# Design review: a minibinder against PET54

The target is the protein PET54 from Saccharomyces cerevisiae.

Target sequence: MKASSKAIKLVLDHLKSTGRVLGSVESGNSATISEKTASVNKQQQLQEKKPSVLQYRSYNPYLVKEDFLSILPENLYKKRGQFTNELDFQLMKVRDPKYFQFKDQYYLFFNDYNSLTEYIKLTKHSRINKIRVKMTPLAQPLPTLLTKLQRYSKNLYNAFRSSEQYFEGLNEKVDVSGEFTTNQLRSILDSVEEIENKSVLVWNIPTKLRSHDILNYFWFYNIRSSFKIYWDDEMKRNLRFISFENSHDAYRFKRNYHGLLAKELLTLSEKGDAADYSLEMDDSKILIEHLSE

Starting binder sequence: SDEVRYLLERARFILFYAQWLIRFAEYLADQGDYETAIELFNEALEILERALDLLDQARKKAEELGDPSLAEKIRDLMKEAREKLEEAEELIQRAEQMLKEK

Predicted structure:
């Protein structure tokens, strides 16, 4: 059945990605005469700290690294999962730092700018899922990008550890001072990937189930933390972050519960009394996103 | 200012939920469950209309505060939400056609 899912995904990508790109890049220039020398140094610093990052905008949240490799000439890559060439990159799905929601874009992190330029050249006539590829170098300076990624990384790390650390950390300043290096960037990306592999976002777990109910019911999944990130009283919808001790349990959890009716989860919790049938039952489905996927 | 920010955050959040409903409905349609897919697409439509209402409230508040730049950004978001609503309507029509062919 994967062919049907692919076909529907192609139709959606075509309908949604009609060239409308959200998230206009913004650069702030404030010219003051008293900083003539400082202005020149800032321009040189910004040019020297240009990140080797491509931005790809897409509404499709299911793209993986292979989708971006498969549009390169075949002779540039070895088959069977090896990516040992000069065009190697890390793929990151760009997410909102508060709710970890996909922002309709991907970053491709290259080792150097020449590799980035060569990738653009080799793919400018390619298509992913029948949609013309448009890869755009990220205009943000490296310090701005590092600050943004560090905010995301810190919030994700705090959520992975506990709800208390997540909520206390939301308003803490993130200071990425000093030298901005590729090693810092790679370190952030690697720690983000490790946590994302062990984490899911879950819509519509019934609000009656508290965190300890979830831990007790799902004891065999080795859950590290579980808490509601957001809830809307009017819509009666909620989003929960769940992290696991290992990635296998995160994948298994999604496989087993994605699409389950929320009310079926209530019947699995101990009620003792069977008489509470008149509670407003939510016919919503549990929707699970694994952060790596 | 705080009210506008709150309305915008709610609208963005429920737009994310609508997107997930659409994705799951598409999965169900892919599996041949067009009836359930249509139900979820219709829920997504209701949510998209609610998001447009929140964005319109935010736009009016931005205009009352005398911030035309913010009001223009909100109009751009509303345009994007309307495009997504039109896409959901097309998906419903396609799912209904597939159901008839079944």
């Amino acid at each position: 059945m994967k062919a049907s899912s692919k076909a529907i995904k192609l139709v959606l990508d075509h309908l949604k990605s009609t060239g409308r790109v959200l998230g206009s890049v913004e650069s702030g220039n404030s010219a003051t005469i008293s900083e003539k020398t400082a202005s020149v140094n800032k321009q040189q610093q910004l040019q020297e700290k240009k990140p080797s990052v491509l931005q790809y905008r897409s509404y499709n949240p299911y793209l993986v690294k292979e989708d971006f490799l498969s549009i390169l000439p075949e002779n540039l890559y070895k088959k069977r999962g090896q990516f040992t060439n000069e065009l190697d990159f890390q793929l990151m799905k760009v997410r909102d730092p508060k709710y970890f929601q996909f922002k309709d874009q991907y970053y491709l992190f290259f080792n150097d700018y020449n590799s980035l330029t060569e990738y653009i050249k080799l793919t400018k006539h390619s298509r992913i899922n029948k949609i013309r590829v448009k890869m755009t170098p990220l205009a943000q300076p490296l310090p701005t990008l590092l600050t943004k990624l560090q905010r995301y990384s810190k919030n994700l790390y705090n959520a992975f550890r506990s709800s208390e650390q997540y909520f206390e950390g939301l308003n803490e300043k993130v200071d990425v001072s000093g030298e901005f290096t590729t090693n810092q960037l790679r370190s952030i990306l690697d720690s983000v990937e490790e946590i994302e592999n062990k984490s899911v976002l879950v819509w519509n777990i019934p609000t009656k189930l508290r965190s300890h109910d979830i831990l007790n019911y799902f004891w065999f999944y080795n859950i590290r933390s579980s808490f509601k990130i957001y809830w809307d009283d009017e819509m009666k919808r909620n989003l929960r972050f769940i992290s696991f001790e290992n990635s296998h349990d995160a994948y298994r959890f999604k496989r087993n519960y994605h699409g389950l009716l929320a009310k079926e989860l209530l019947t699995l919790s101990e009620k003792g009394d069977a008489a509470d049938y008149s509670l407003e039952m939510d016919d919503s489905k549990i929707l699970i996103e694994h952060l790596s996927e | 200012s705080d009210e506008v920010r709150y309305l915008l955050e709610r609208a963005r959040f429920i737009l994310f939920y609508a997107q997930w409903l659409i994705r799951f409905a598409e999965y169900l349609a892919d599996q041949g469950d067009y009836e359930t897919a249509i139900e979820l697409f219709n829920e997504a439509l209701e949510i998209l209309e609610r998001a447009l209402d929140l964005l319109d409230q935010a736009r009016k508040k931005a205009e009352e505060l005398g911030d035309p730049s913010l009001a223009e950004k909100i109009r751009d978001l509303m345009k994007e939400a309307r495009e997504k609503l039109e896409e959901a309507e097309e998906l419903i029509q396609r799912a209904e056609q597939m159901l008839k062919e079944k």

Every structure and binding outcome here is a computed prediction, and none is measured.

## Arg10 to His, Thr36 to Asp, Lys84 to Ile

Where these three swaps are made, the binder's predicted affinity falls sharply, and the starting design remains the reference. No reliable pose emerges. Arg10, on helix 1, forms salt bridges with target Asp232 and Glu234, which a shorter, mostly neutral histidine is unlikely to keep. That is the likeliest cause, since Thr36 and Lys84 only graze the target.

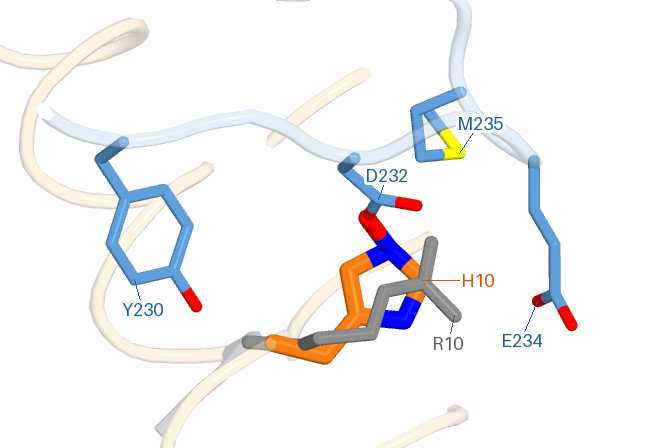
Arg10 to His near target Asp232 and Glu234, with the old binder laid onto the new pose, the old side chain gray, the new one orange and target residues blue. The close-ups each come from a single predicted structure, whose polar contacts are dashed; the text goes by what most predictions agree on, which may be fewer bonds.

## Ile14 to Leu, Tyr27 to Gln, Leu28 to Glu, Arg50 to Lys

Predicted binding goes up with these four swaps, and this design becomes the reference. On helix 1, Leu14 rests against target Met235, which isoleucine only brushes, Gln27 gains a hydrogen bond to target Tyr62, and position 28 stays out of contact. On helix 2, Lys50 keeps the salt bridge to target Glu234 and replaces binder Ile47 against Met235. Better nonpolar cover of that methionine may help, though no swap is isolated.

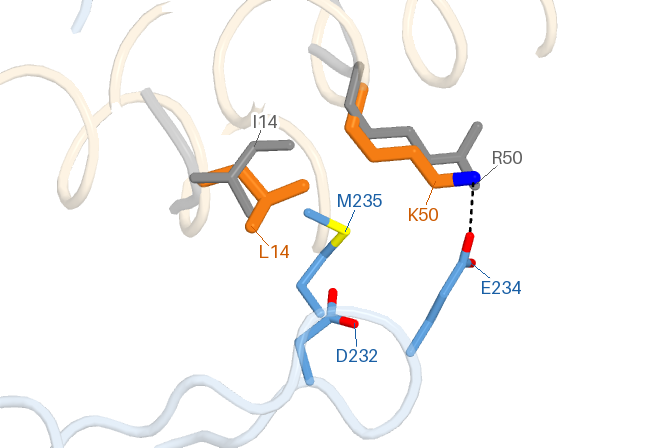
Arg50 to Lys and Ile14 to Leu beside target Asp232, Glu234 and Met235.

## Tyr17 to Trp, Glu26 to Tyr, Asp30 to Tyr, Tyr34 to Gln

With these swaps, the modelled association seems to hold, in a different pose, and the reference stands. Trp17 still lies against target Trp203 and Arg237 but loses tyrosine's hydrogen bonds to Asn204 and Arg237. Tyr26 and Tyr30 settle on the target loop from Tyr59 to Tyr62, perhaps compensating. Gln34 makes no lasting contact.

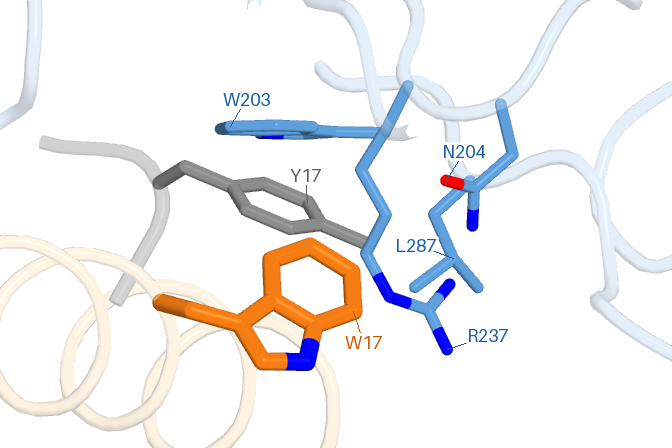
Tyr17 to Trp among target Trp203, Asn204, Arg237 and Leu287.

## Phe13 to Tyr, Leu21 to Phe, Arg23 to Phe, Leu91 to Phe

These swaps yield a far looser predicted binder, with no dependable pose, and are dropped. In the reference, Phe13 nestles against target Trp203, Tyr230 and Leu239, where an added hydroxyl may fit poorly. Phenylalanine also cannot replace Arg23's salt bridge to target Asp104. Either could contribute, as could the extra bulk at the two marginally contacting leucine positions.

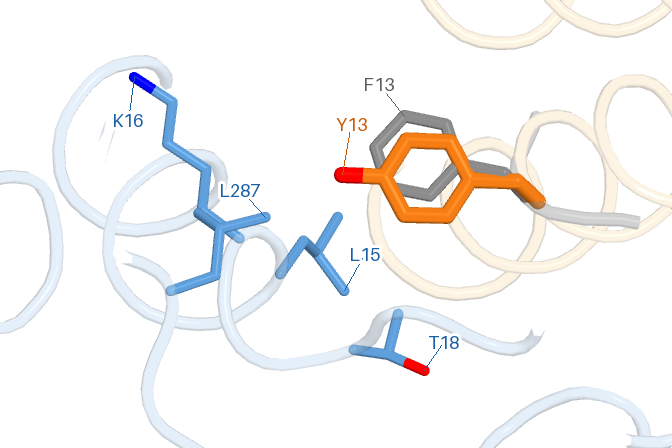
Phe13 to Tyr with target Leu15, Lys16, Thr18 and Leu287, the old binder laid onto the new pose.

## Tyr6 to Arg, Gln27 to Glu, Glu28 to Leu, Glu87 to Phe, Met98 to Lys

If these five swaps are introduced, the predicted verdict is improvement, making this the reference. Phe87, on helix 3, reaches target Val11, Leu12 and Leu15, a nonpolar patch that glutamate leaves unused. Glu27 keeps the hydrogen bond to target Tyr62, and binder Phe24 gains contact with target Gly259. Positions 6, 28 and 98 have no steady partner, but the credit cannot be assigned to any one swap.

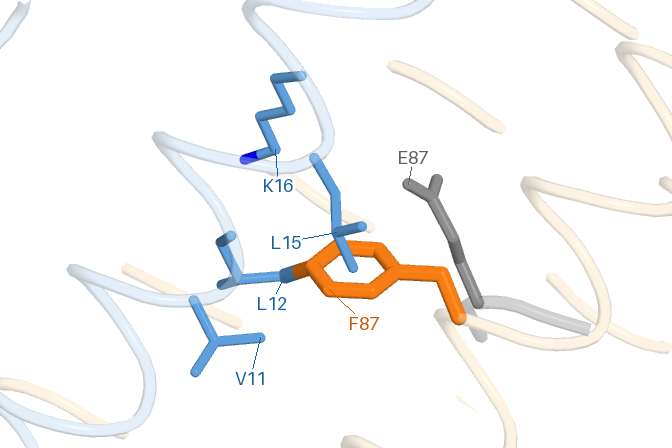
Glu87 to Phe beside target Val11, Leu12 and Leu15.

## Leu91 to Arg

Where Leu91 becomes Arg, predicted affinity is preserved, and the reference stays. This previously unengaged helix 3 position now hydrogen-bonds to the target backbone from Ala7 to Leu10. The pose shifts, however, and binder Glu9 loses its salt bridge to target Lys98 and hydrogen bond to Tyr99. Gains and losses may cancel.

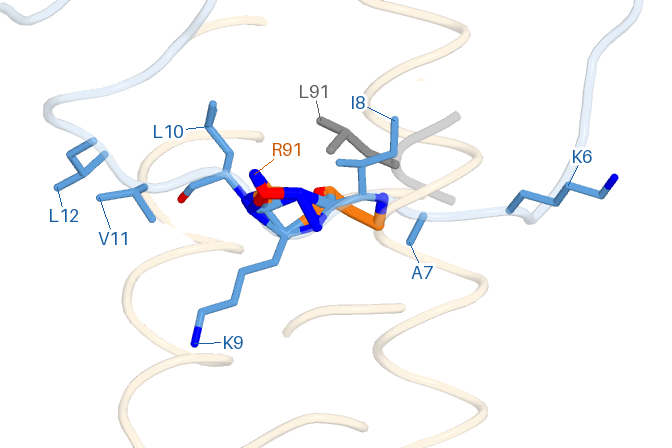
Leu91 to Arg along target Lys6 through Leu12.

## Phe87 to Leu, Glu90 to Gln, Leu91 to Arg

Computed binding stays put with these helix 3 swaps, and none is kept. Leu87 loses phenylalanine's contacts, while neither Gln90 nor Arg91 engages the target. In the shifted pose, helix 1 picks up contacts with target Tyr99, Asp96 and Tyr59. The patch under Phe87 therefore appears dispensable.

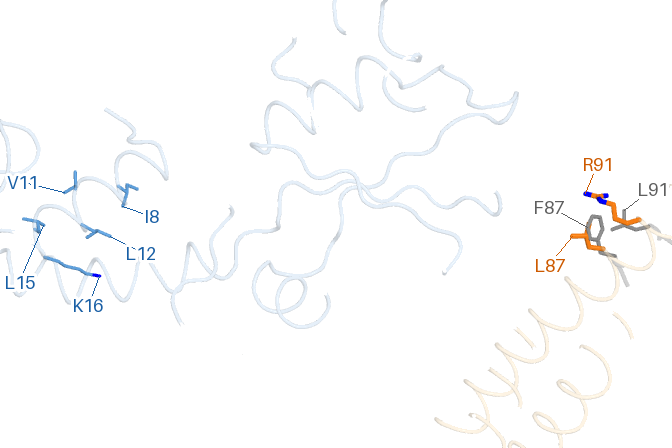
Phe87 to Leu and Leu91 to Arg near target Ile8, Val11, Leu12 and Leu15.

## Arg10 to Lys, Tyr17 to Gln, Gln19 to Phe

With these helix 1 swaps, the modelled association seems to deteriorate severely, and the reference is unchanged. No pose can be trusted. Lysine keeps Arg10's charge but may not span target Asp232 and Glu234. Gln17 lacks the ring that lies against target Trp203, and Phe19 cannot repeat glutamine's hydrogen bond to target Tyr59. Any of these could be responsible.

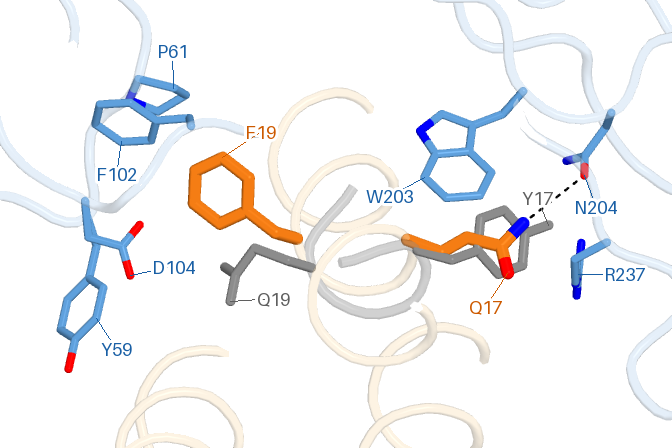
Tyr17 to Gln and Gln19 to Phe with target Tyr59, Trp203, Asn204 and Arg237.

## Arg12 to His, Phe16 to Tyr

This pair of helix 1 swaps yields a tighter predicted binder, which becomes the reference. Tyr16 stays against target Gln101 and adds hydrogen bonds to target Glu289 and the Phe102 backbone, while His12 gives up a salt bridge to target Asp96. The pose shifts, bringing binder Phe13 onto target Tyr99 and Gln101. The gain may come from the added hydroxyl or from this reseating.

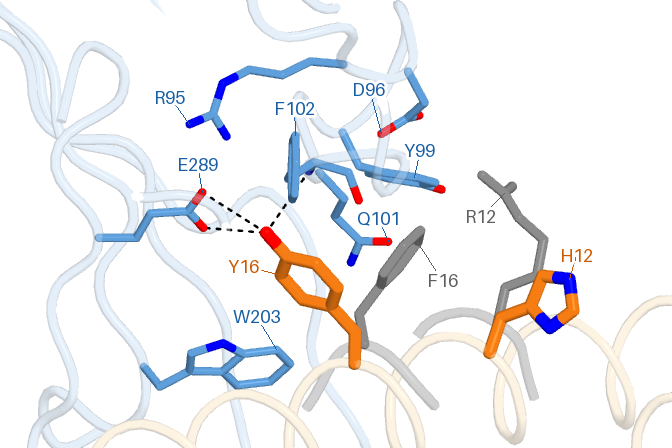
Phe16 to Tyr and Arg12 to His with target Asp96, Gln101, Phe102 and Glu289.

## Thr36 to Glu, Lys84 to Arg

If these two swaps are introduced, the computed verdict is no change, and neither is kept. In a shifted pose, Glu36 on helix 2 forms a salt bridge with target Lys285, which threonine only skims. Arg84 on helix 3 gains hydrogen bonds to target Thr18. The added contacts do not explain the flat result.

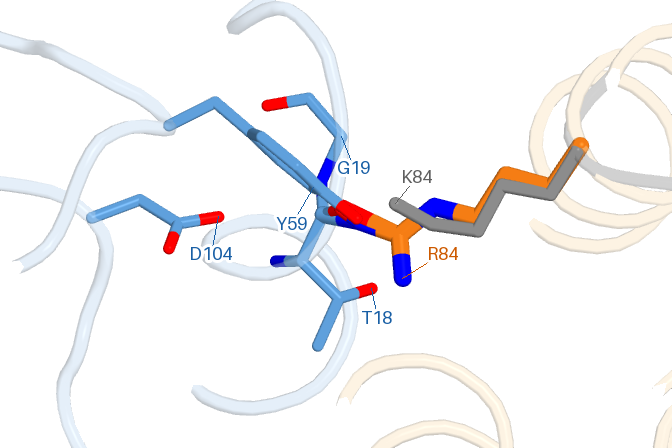
Lys84 to Arg near target Thr18 and Gly19, the old binder laid onto the new pose.

## Thr36 to Glu, Phe87 to Leu

Where these swaps are made together, expected affinity is preserved, and the reference stands. Glu36 again pairs with target Lys285. Phe87 has no steady contact in this reference, whereas Leu87 meets target Ala3, Ser4 and Ala7 as the pose shifts. The salt bridge has now appeared twice without net benefit, perhaps because water competes for those charges.

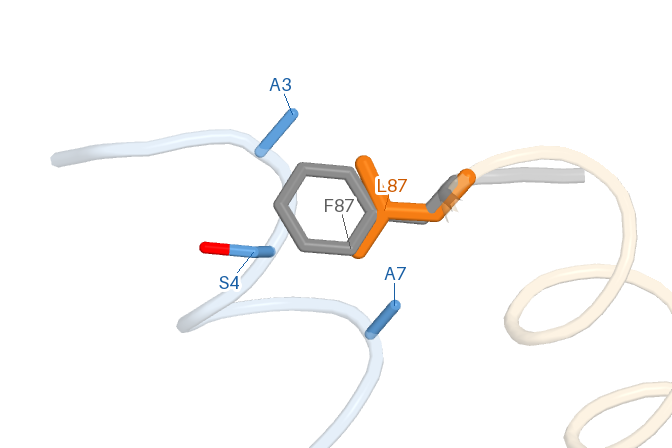
Phe87 to Leu near target Ala3, Ser4 and Ala7, the old binder laid onto the new pose.

## Leu77 to Glu, Lys84 to Arg

Predicted binding stays put with these helix 3 swaps, so neither is carried forward. Position 77 remains off the interface, and Arg84 gains a salt bridge to target Asp104. Its change of partner between designs suggests an incidental contact.

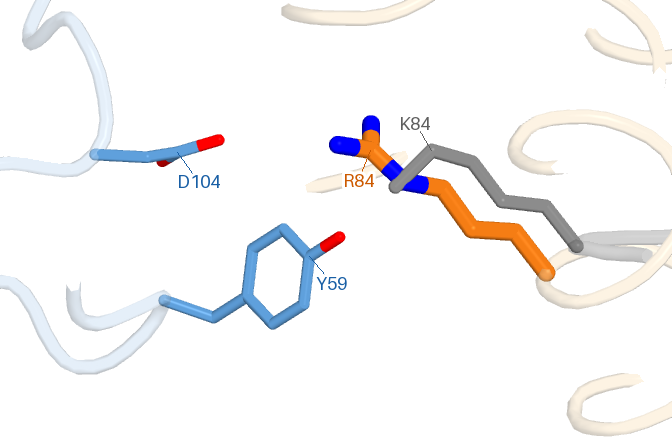
Lys84 to Arg beside target Tyr59 and Asp104.

## Phe13 to Met

With Phe13 to Met alone, the modelled association seems to improve, and this design becomes the reference. Met13 keeps target Tyr99, Gln101, Trp203 and Tyr230 but releases Leu239. The pose shifts, and binder Tyr16 loses both hydrogen bonds, so those appear inessential. The contacts do not explain the gain, though flexible methionine may fit among the aromatic rings more easily than a rigid ring does.

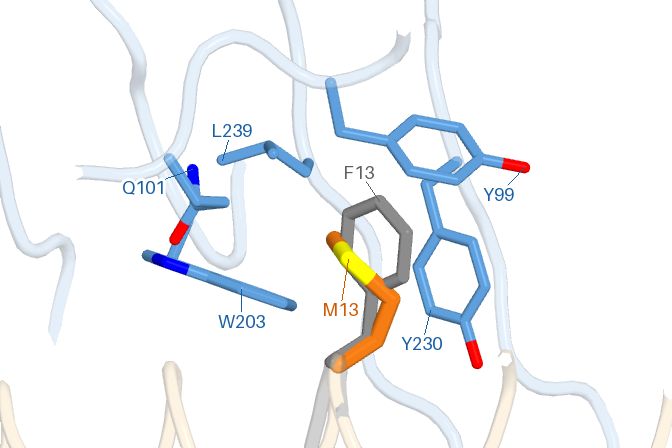
Phe13 to Met among target Tyr99, Gln101, Trp203, Tyr230 and Leu239, the old binder laid onto the new pose.

## Asp30 to Glu, Gly32 to Leu

These swaps probably yield a looser binder in the prediction, and are not kept. Position 30 moves from target Ser5 to Ala7 and the Ile8 backbone. As the pose shifts, Arg23 loses its salt bridge to target Asp104, and Glu27 its hydrogen bond to target Tyr62. Leu32 has no target partner, but replacing a loop glycine may strain the turn after helix 1.

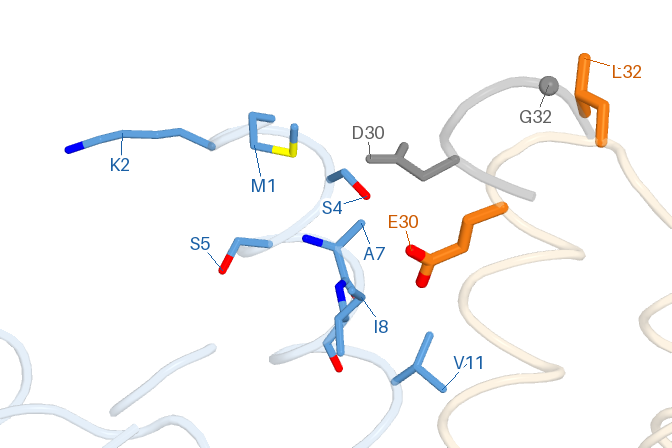
Asp30 to Glu and Gly32 to Leu near target Ser5, Ala7 and Ile8.

## The resulting design

The best design is the one made by Phe13 to Met, and it is predicted to bind far better than the start. It also carries Arg6, His12, Leu14, Tyr16, Glu27, Lys50, Phe87 and Lys98.

Final binder sequence: SDEVRRLLERAHMLLYYAQWLIRFAEELADQGDYETAIELFNEALEILEKALDLLDQARKKAEELGDPSLAEKIRDLMKEAREKLEFAEELIQRAEQKLKEK

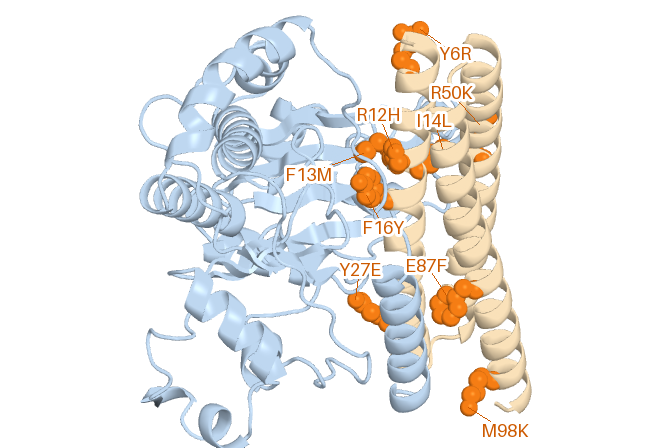
The final complex, with the target pale blue, the binder pale orange and side chains that differ from the start as orange spheres.

## What PET54 wants from a binder

The predictions favor an interface carried by helix 1, with a nonpolar center around target Trp203. Methionine suits binder position 13 better than phenylalanine, the only gain traced to a single swap. Tyr17 supplies both a ring for Trp203 and hydrogen bonds to target Asn204 and Arg237. Around them, Leu14 covers target Met235, Tyr16 meets target Gln101, Trp20 lies on target Pro61 and Glu289, and Phe24 on target Leu287.

At the edges, the predictions favor complementary charges: binder Arg10 for target Asp232 and Glu234, and likewise Glu9 for Lys98, Arg23 for Asp104, and, from helix 2, Glu43 for Arg237 and Lys50 for Glu234. Extra contacts from binder positions 36, 84 and 91 bring no clear predicted gain.

The predictions argue against replacing Arg10 or Arg23, putting tyrosine at 13, removing the ring at 17 and, less firmly, replacing Gly32. Each of these warnings comes from swaps made in groups, so none is established individually.